# Edits to a minibinder against bovine xanthine dehydrogenase/oxidase

The target is the FAD-binding PCMH-type domain of xanthine dehydrogenase/oxidase from Bos taurus.

Target sequence: FEGERVTWIQASTLKELLDLKAQHPEAKLVVGNTEIGIEMKFKNQLFPMIICPAWIPELNAVEHGPEGISFGAACALSSVEKTLLEAVAKLPTQKTEVFRGVLEQLRWFAGKQVKSVASLGGNIITASPISDLNPVFMASGTKLTIVSRGTRRTVPMDHTFFPSYRKTLLGPEEILLSIEIPYSRE

Starting binder sequence: EEDEESFRRLYRFVRRNSGGDQGILDEFQELWEMFQGAEAMDDESWRRLMRRFTRLMRRVFRKLIRRLRRRQ

This is the structural model for those sequences.
């Protein structure tokens, strides 16, 4: 037994989260128990900090915009699936083709239990371009909103998002805020 | 390992949605072989691999979309 000194912080607001990431760029964000932050690396451990962002409204938001549906990074995959199914049922067929493609990949890569606890953002930041939803997001024109204290940028989910093996474009003070899954174009 | 499991899952998706196009399947297999050496790749080789992978997945996704259109 090793008396592990892991600091857990519940961030309640986006400002609070961004301030914490600026002060502690090494801190890991964890939603549920599915992110690498739970798997502490004892070899490199310097009393790691874990930030739990699950209650932050912006990270749980679902917004229907003019270009697509935007999901906060903490949204569970089951919530994404439910929202896309509802959109497919309500919107003209030609607008929902990308949504149906995402739903098809969800059927093959995630069971019901995984979808209820895994977050959309956690799924993306595993940084494996061949894993989970990353292939269909790269294929479909998905856009990512990335923020830090004082900056906000939107990047395409394409080959440039993975600059090297197991790396993403996210800087150490940056977090993934939201993911926009686009309507299909005619 | 994790990558092998992910590869098998993605291969099933690609195969299901390739319409039996052996060219897509052959290219996917070639990209997987390159991906196995990815940890040691320089940045230029990695970028070329990722561009090819993205193009292949876009081809597969377009075939999937065409199939979904025919069912409406």
């Amino acid at each position: 037994f090793e008396g592990e000194r892991v600091t857990w912080i519940q961030a309640s607001t986006l400002k609070e989260l961004l301030d914490l990431k600026a002060q502690h760029p090494e801190a890991k964000l964890v939603v549920g128990n599915t992110e690498i932050g739970i798997e502490m690396k004892f070899k490199n451990q310097l009393f790691p900090m874990i930030i739990c962002p699950a209650w932050i409204p912006e990270l749980n938001a679902v917004e229907h915009g003019p270009e697509g549906i935007s999901f906060g990074a903490a949204c569970a995959l089951s919530s994404v699936e439910k929202t896309l199914l509802e959109a497919v049922a309500k919107l003209p067929t030609q607008k929902t083709e990308v949504f149906r493609g995402v739903l098809e990949q969800l059927r093959w890569f995630a069971g019901k239990q995984v979808k209820s606890v895994a977050s959309l953002g956690g799924n993306i930041i595993t940084a494996s371009p061949i894993s989970d939803l990353n292939p269909v997001f790269m294929a479909s024109g998905t856009k990512l909103t990335i923020v830090s204290r004082g900056t906000r940028r939107t990047v395409p989910m394409d080959h440039t998002f993975f600059p090297s093996y197991r790396k993403t474009l996210l800087g150490p003070e940056e977090i993934l805020l939201s993911i926009e899954i686009p309507y299909s174009r005619e | 390992e994790e990558d092998e499991e992910s590869f098998r899952r993605l291969y099933r998706f690609v195969r299901r949605n390739s319409g039996g196009d052996q060219g897509i399947l052959d290219e996917f297999q070639e990209l997987w072989e390159m991906f196995q050496g990815a940890e040691a790749m320089d940045d230029e080789s990695w970028r070329r691999l990722m561009r090819r992978f993205t193009r292949l997945m876009r081809r597969v996704f377009r075939k999937l979309i065409r199939r979904l259109r025919r069912r409406q």

Nothing here is measured at the bench: all structures and effects on binding are computed predictions.

Variant 1. Introducing L64M in helix 3 of the binder leaves predicted binding about the same. Methionine lies against target G101 and E104 just as leucine does, suggesting that either medium-sized hydrophobic side chain can cover this spot. The starting sequence remains the working design.

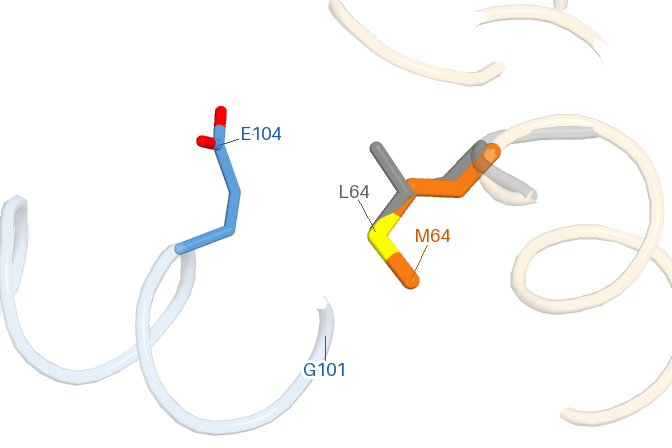
Binder edit L64M beside target G101 and E104, with the old side chain gray, the new one orange and the target residues blue. In every panel, a dashed line is a polar contact in that particular model; some don't hold up in repeat predictions, and the text doesn't count them.

Variant 2. T54V, in helix 3, slightly strengthens predicted binding. Threonine only grazes target M138 and H159, whereas valine settles against both. Exchanging a hydroxyl for a methyl group preserves the branched shape and probably suits the nonpolar side chain of target M138 better. T54V enters the working design.

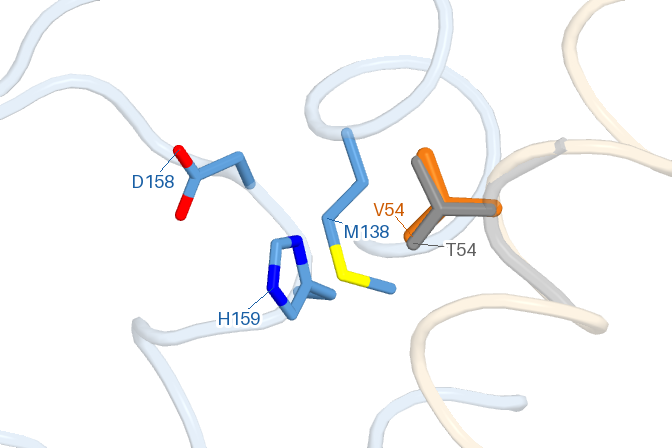
Binder edit T54V with target M138, D158 and H159.

Variant 3. For E39I in helix 2 with V54T and I65K in helix 3, the prediction is an impaired binder. Binder positions 39 and 65 still meet target Y165 and E97, respectively, but the restored threonine hardly reaches target M138 and H159. Undoing the previous gain plausibly contributes, although the effects of the three edits cannot be separated. None is kept.

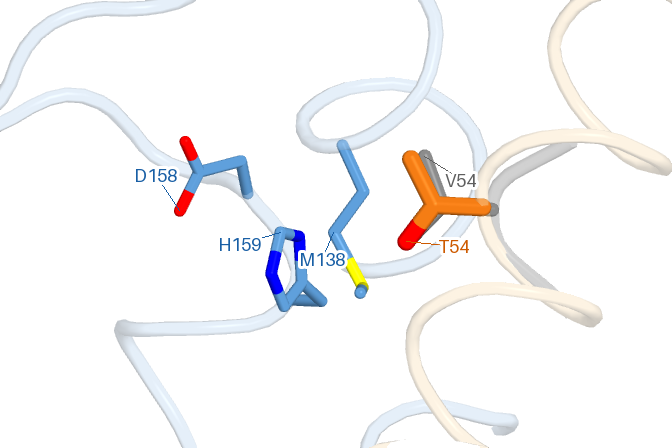
Binder edit V54T with target M138, D158 and H159.

Variant 4. N17Y, F35M and F53W, one in each helix, amount to a roughly neutral change in modelled binding. The tyrosine hydrogen-bonds to target E104. The tryptophan bonds to the backbone of target P129 but leaves P135 and M138, while the methionine loses most of phenylalanine's contact with target P129, I130 and Y165. New hydrogen bonds may balance lost nonpolar packing. The working design is unchanged.

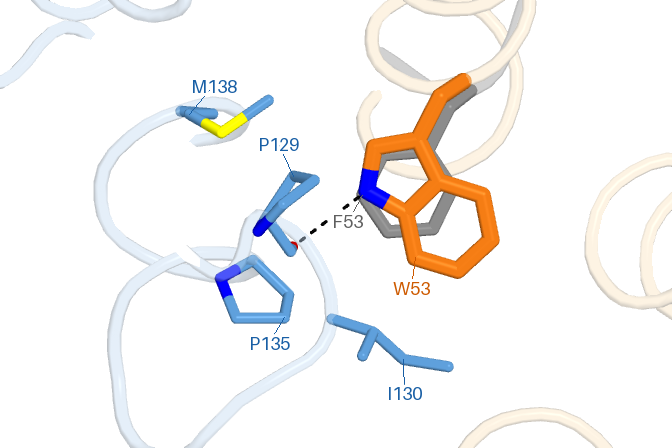
Binder edit F53W with target P129, I130, P135 and M138.

Variant 5. With E5R and N17S in helix 1 and L68Q in helix 3, predicted binding holds steady. Binder position 5 has no lasting target contact in either form, position 17 still only brushes target E104, and glutamine replaces leucine against target R100. These sites appear tolerant, and the edits are not retained.

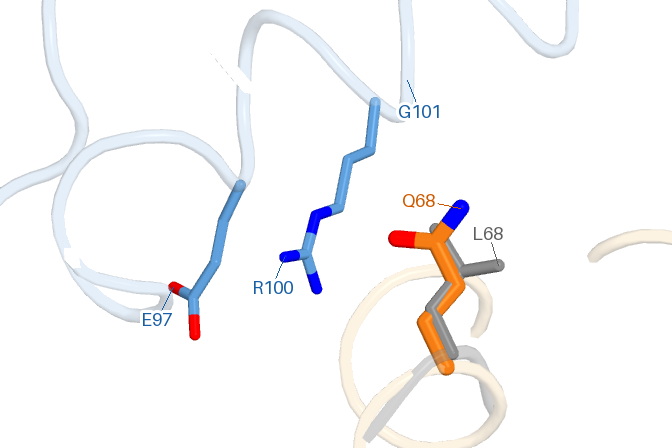
Binder edit L68Q with target E97, R100 and G101.

Variant 6. R9Q, A38H and L68D, in helices 1, 2 and 3, leave expected binding essentially as it is. The aspartate forms a salt bridge with target R100, where leucine offers only packing, and histidine keeps alanine's contact with target Y165. Binder position 9 loses target F109, and binder W46 loses target P129 and F162, possibly cancelling any benefit of the charge pair. The edits are set aside.

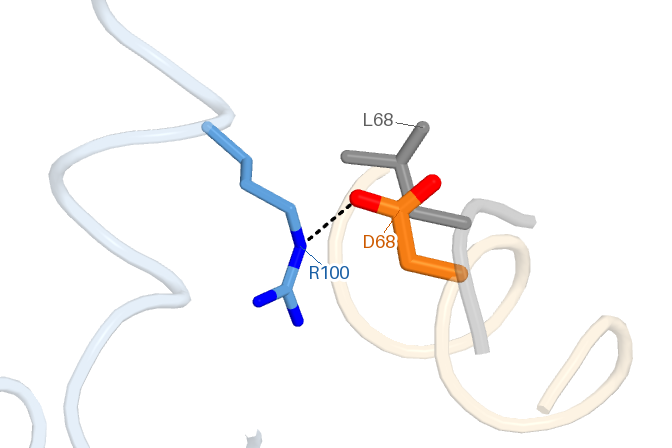
Binder edit L68D with target R100.

Variant 7. The computed verdict on M57L with R58V, both in helix 3, is a weaker binder. The two positions keep their respective target partners, P135 and A139, so their direct contacts do not explain the decline. Binder F53 loses target P135 and binder F13 loses target E104 and V136, which may mean that the branched replacements disturb nearby packing. Neither edit is kept.

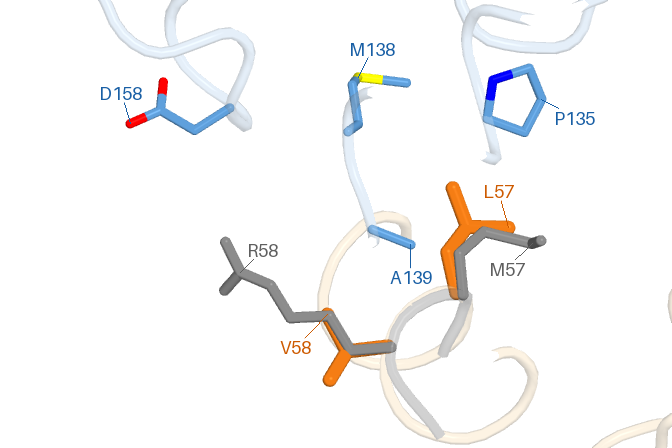
Binder edits M57L and R58V with target P135, M138, A139 and D158.

Variant 8. F53L alone, in helix 3, is a predicted downgrade. Phenylalanine spans target I130, P135 and M138, while leucine rests only on P129. The smaller side chain probably leaves this hydrophobic patch underfilled, with no accompanying edit to compensate. The working design retains F53.

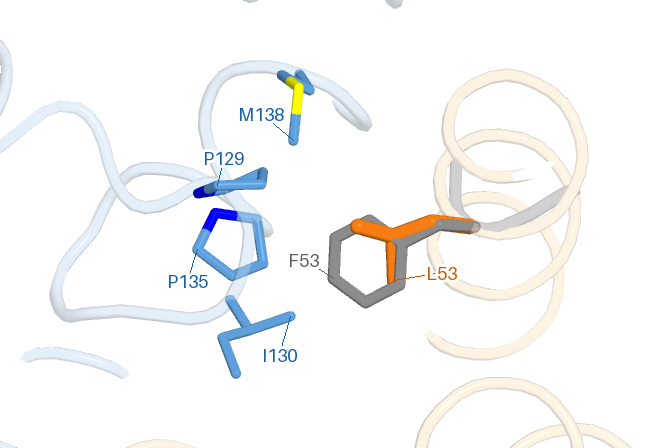
Binder edit F53L with target P129, I130, P135 and M138.

Variant 9. Introducing R16M in helix 1 with W46D and R51L in helix 3 gives looser predicted binding. Tryptophan covers target P129 and the loop from F162 to Y165, and hydrogen-bonds to the F162 backbone; aspartate reaches only S164. Binder position 16 also loses its salt bridge to target E104, while position 51 stays against target H159. Losing the broad aromatic surface is a plausible cause, but it is not isolated. All three edits are dropped.

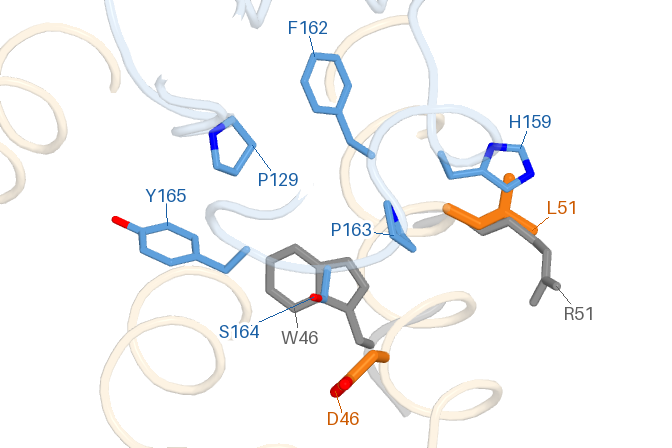
Binder edits W46D and R51L with target P129, H159 and F162 through Y165.

Variant 10. L10I in helix 1, with M50Y and F61W in helix 3, weakens modelled binding. Binder position 10 trades target I130 for D132, and binder S6 and W32 also lose I130. The tyrosine adds packing and a hydrogen bond to the target P129 backbone, while tryptophan meets the same target residues as phenylalanine. Poorer coverage of target I130 or crowding at binder position 61 could be responsible. The working design stands.

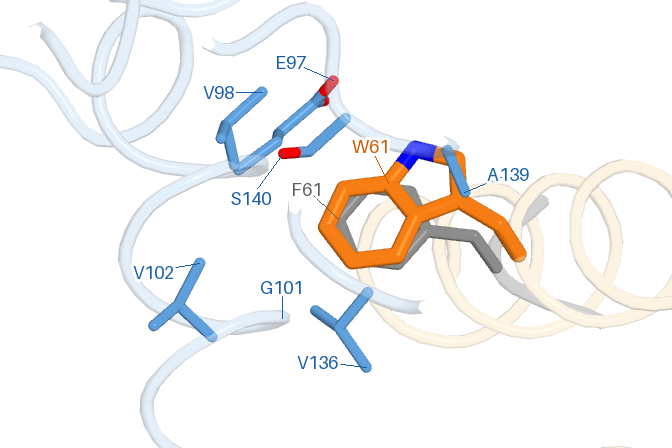
Binder edit F61W with target V98, G101, V136, A139 and S140.

Variant 11. For R16M in helix 1 with R69K in helix 3, the prediction is an equivalent binder. Lysine preserves the salt bridge to target E97. Methionine stays against target W108 but cannot pair with E104, so that bridge appears dispensable, although a new one between binder R9 and target D132 may compensate. R16M thus looks less likely to explain variant 9. Neither edit is adopted.

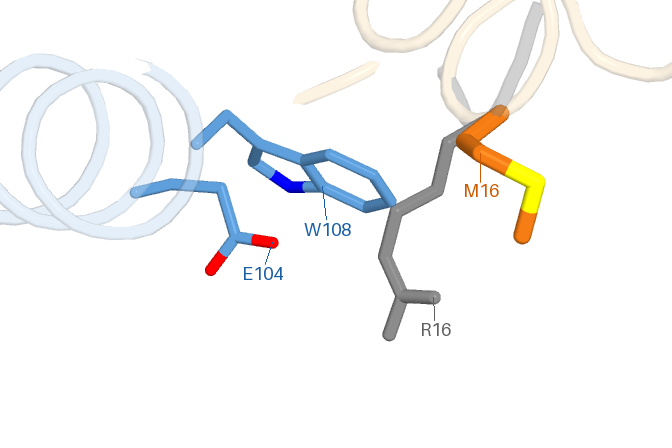
Binder edit R16M with target E104 and W108.

Variant 12. S6D and S18T in helix 1, with M34D in helix 2, amount to a slight predicted upgrade. Like serine, binder D6 lies against target I130 and S131 and hydrogen-bonds to S131. Binder positions 18 and 34 make no persistent target contact before or after. The contacts do not account for the gain, and no single edit can be credited. All three join the working design.

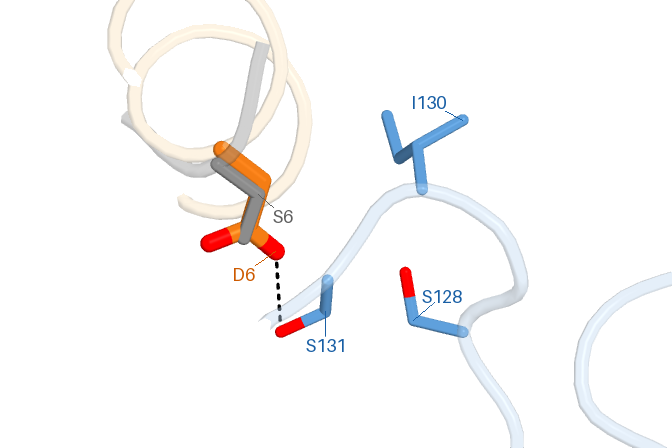
Binder edit S6D with target S128, I130 and S131.

Variant 13. With N17H in helix 1, computed binding stays level. Histidine rests on target E104, which asparagine scarcely reaches, but binder F13 loses its own contact with that residue. Packing seems to be redistributed without a net gain, and the edit is not kept.

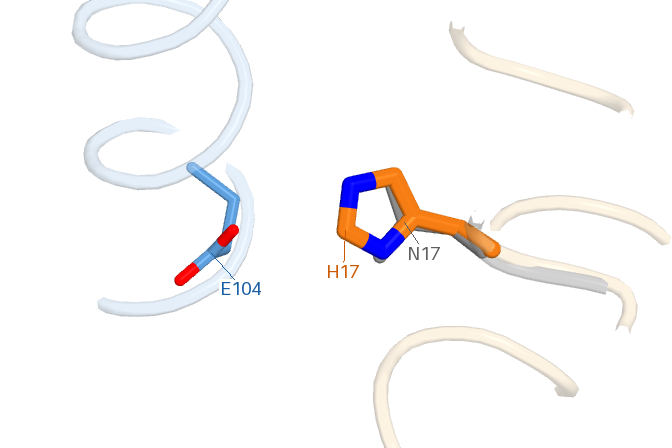
Binder edit N17H with target E104.

Variant 14. R9N, in helix 1, leaves predicted binding much as it is. Arginine lies along target F109 and hydrogen-bonds to its backbone, whereas the shorter asparagine only skims target G111. Binder D6 gains a salt bridge to target K112, so the arginine contacts may be either minor or replaceable. The working design is unchanged.

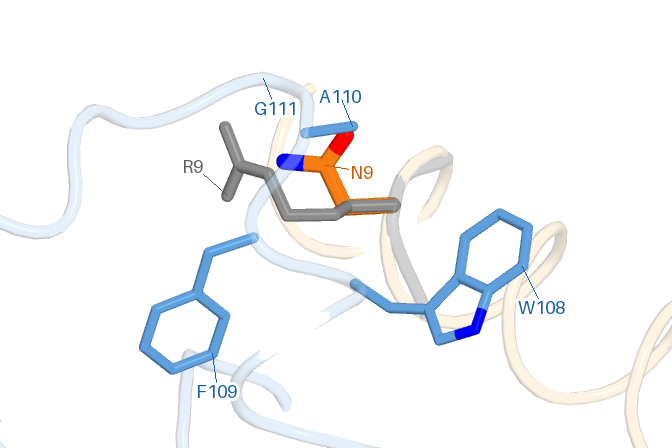
Binder edit R9N with target W108, F109, A110 and G111.

Variant 15. The computed verdict on E2Y near the N terminus, E39W in helix 2 and F53V in helix 3 is a comparable binder. Valine gives up most of phenylalanine's contact with target P129, I130 and P135, and tryptophan stays on target Y165. Where glutamate barely meets target R166, tyrosine covers S128, P129, Y165 and R166 and bonds to the R166 backbone, although binder D3 loses its polar links there. Given variant 8, the added aromatic packing may offset a cost at binder position 53. The edits are not carried forward.

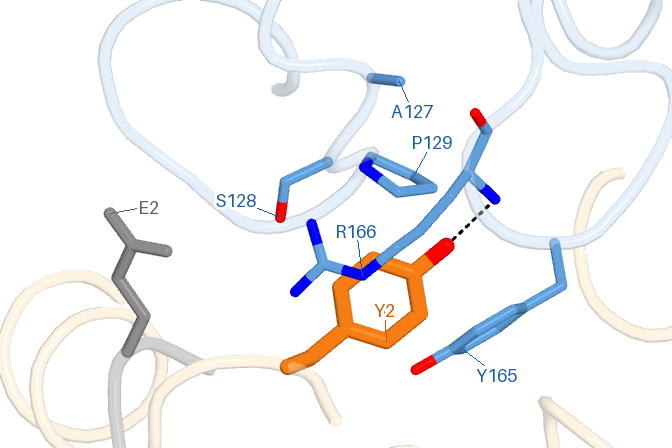
Binder edit E2Y, with the old binder laid onto the new pose, beside target S128, P129, Y165 and R166.

Variant 16. L68M, in helix 3, is a neutral edit for predicted binding. Methionine takes leucine's place against target R100. Together with the glutamine and aspartate variants, this suggests that the position has little side-chain preference. Leucine stays.

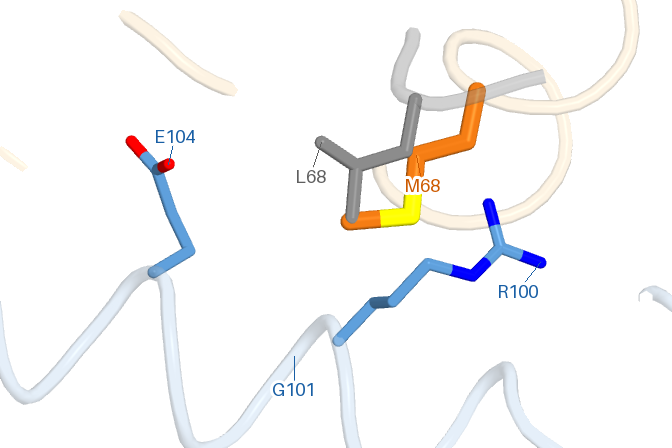
Binder edit L68M with target R100, G101 and E104.

Variant 17. Introducing R9N in helix 1 with F61M in helix 3 gives tighter predicted binding. Asparagine again gives up target F109, and since R9N alone is neutral on the same working design, the gain points to F61M, at least in this pairing. Phenylalanine contacts target V98, G101, V136, A139 and S140, while methionine keeps only V136, so added contact is not the explanation. A slimmer, flexible side chain may fit between these target helices with less strain. Both edits are kept.

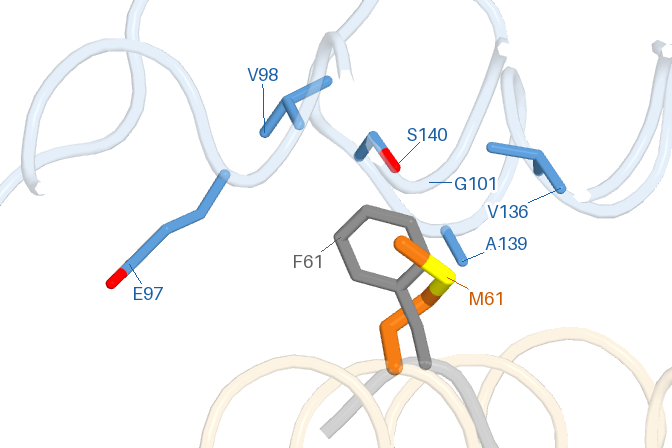
Binder edit F61M with target V98, G101, V136, A139 and S140.

The best design overall is variant 17, which carries S6D, R9N, S18T, M34D, T54V and F61M. It is predicted to bind far better than the starting design, and its interface is modelled with confidence.

Final binder sequence: EEDEEDFRNLYRFVRRNTGGDQGILDEFQELWEDFQGAEAMDDESWRRLMRRFVRLMRRVMRKLIRRLRRRQ

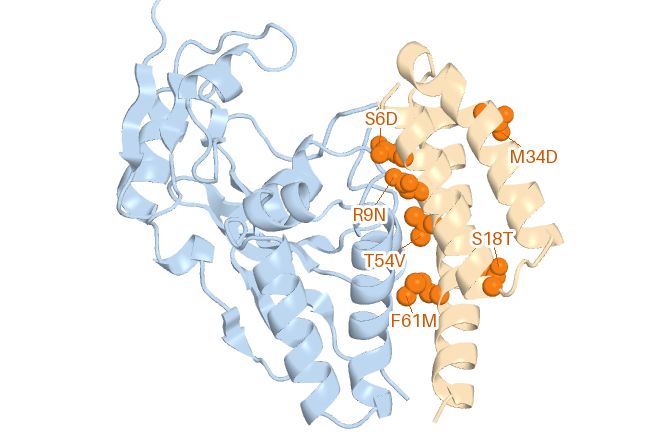
The whole final complex, with the target pale blue, the binder pale orange and the side chains that differ from the start as orange spheres.

The predictions favor a binder that covers target P129, I130 and P135 with hydrophobic side chains, here supplied by binder L10, W32, F35, M50, F53 and M57. They favor keeping tryptophan at binder position 46, where it both spans the target loop from F162 to Y165 and hydrogen-bonds to its backbone. Binder position 53 appears best served by an aromatic ring, position 54 by a small nonpolar valine against target M138 and H159, and position 61 by a flexible methionine against target V136.

Around this core, the favored design pairs acidic binder E2 and D3 with target R166, binder D6 with target S131, and basic binder R69 with target E97. Binder positions 9, 17, 64 and 68 tolerate the replacements tried, and extra hydrogen bonds or salt bridges do not reliably improve predicted binding. The clearest change to avoid is shrinking binder F53 without compensation. The predictions also disfavor the combinations containing W46D, M57L with R58V, L10I with M50Y and F61W, or a return to T54, although the individual edits in those groups are not separated.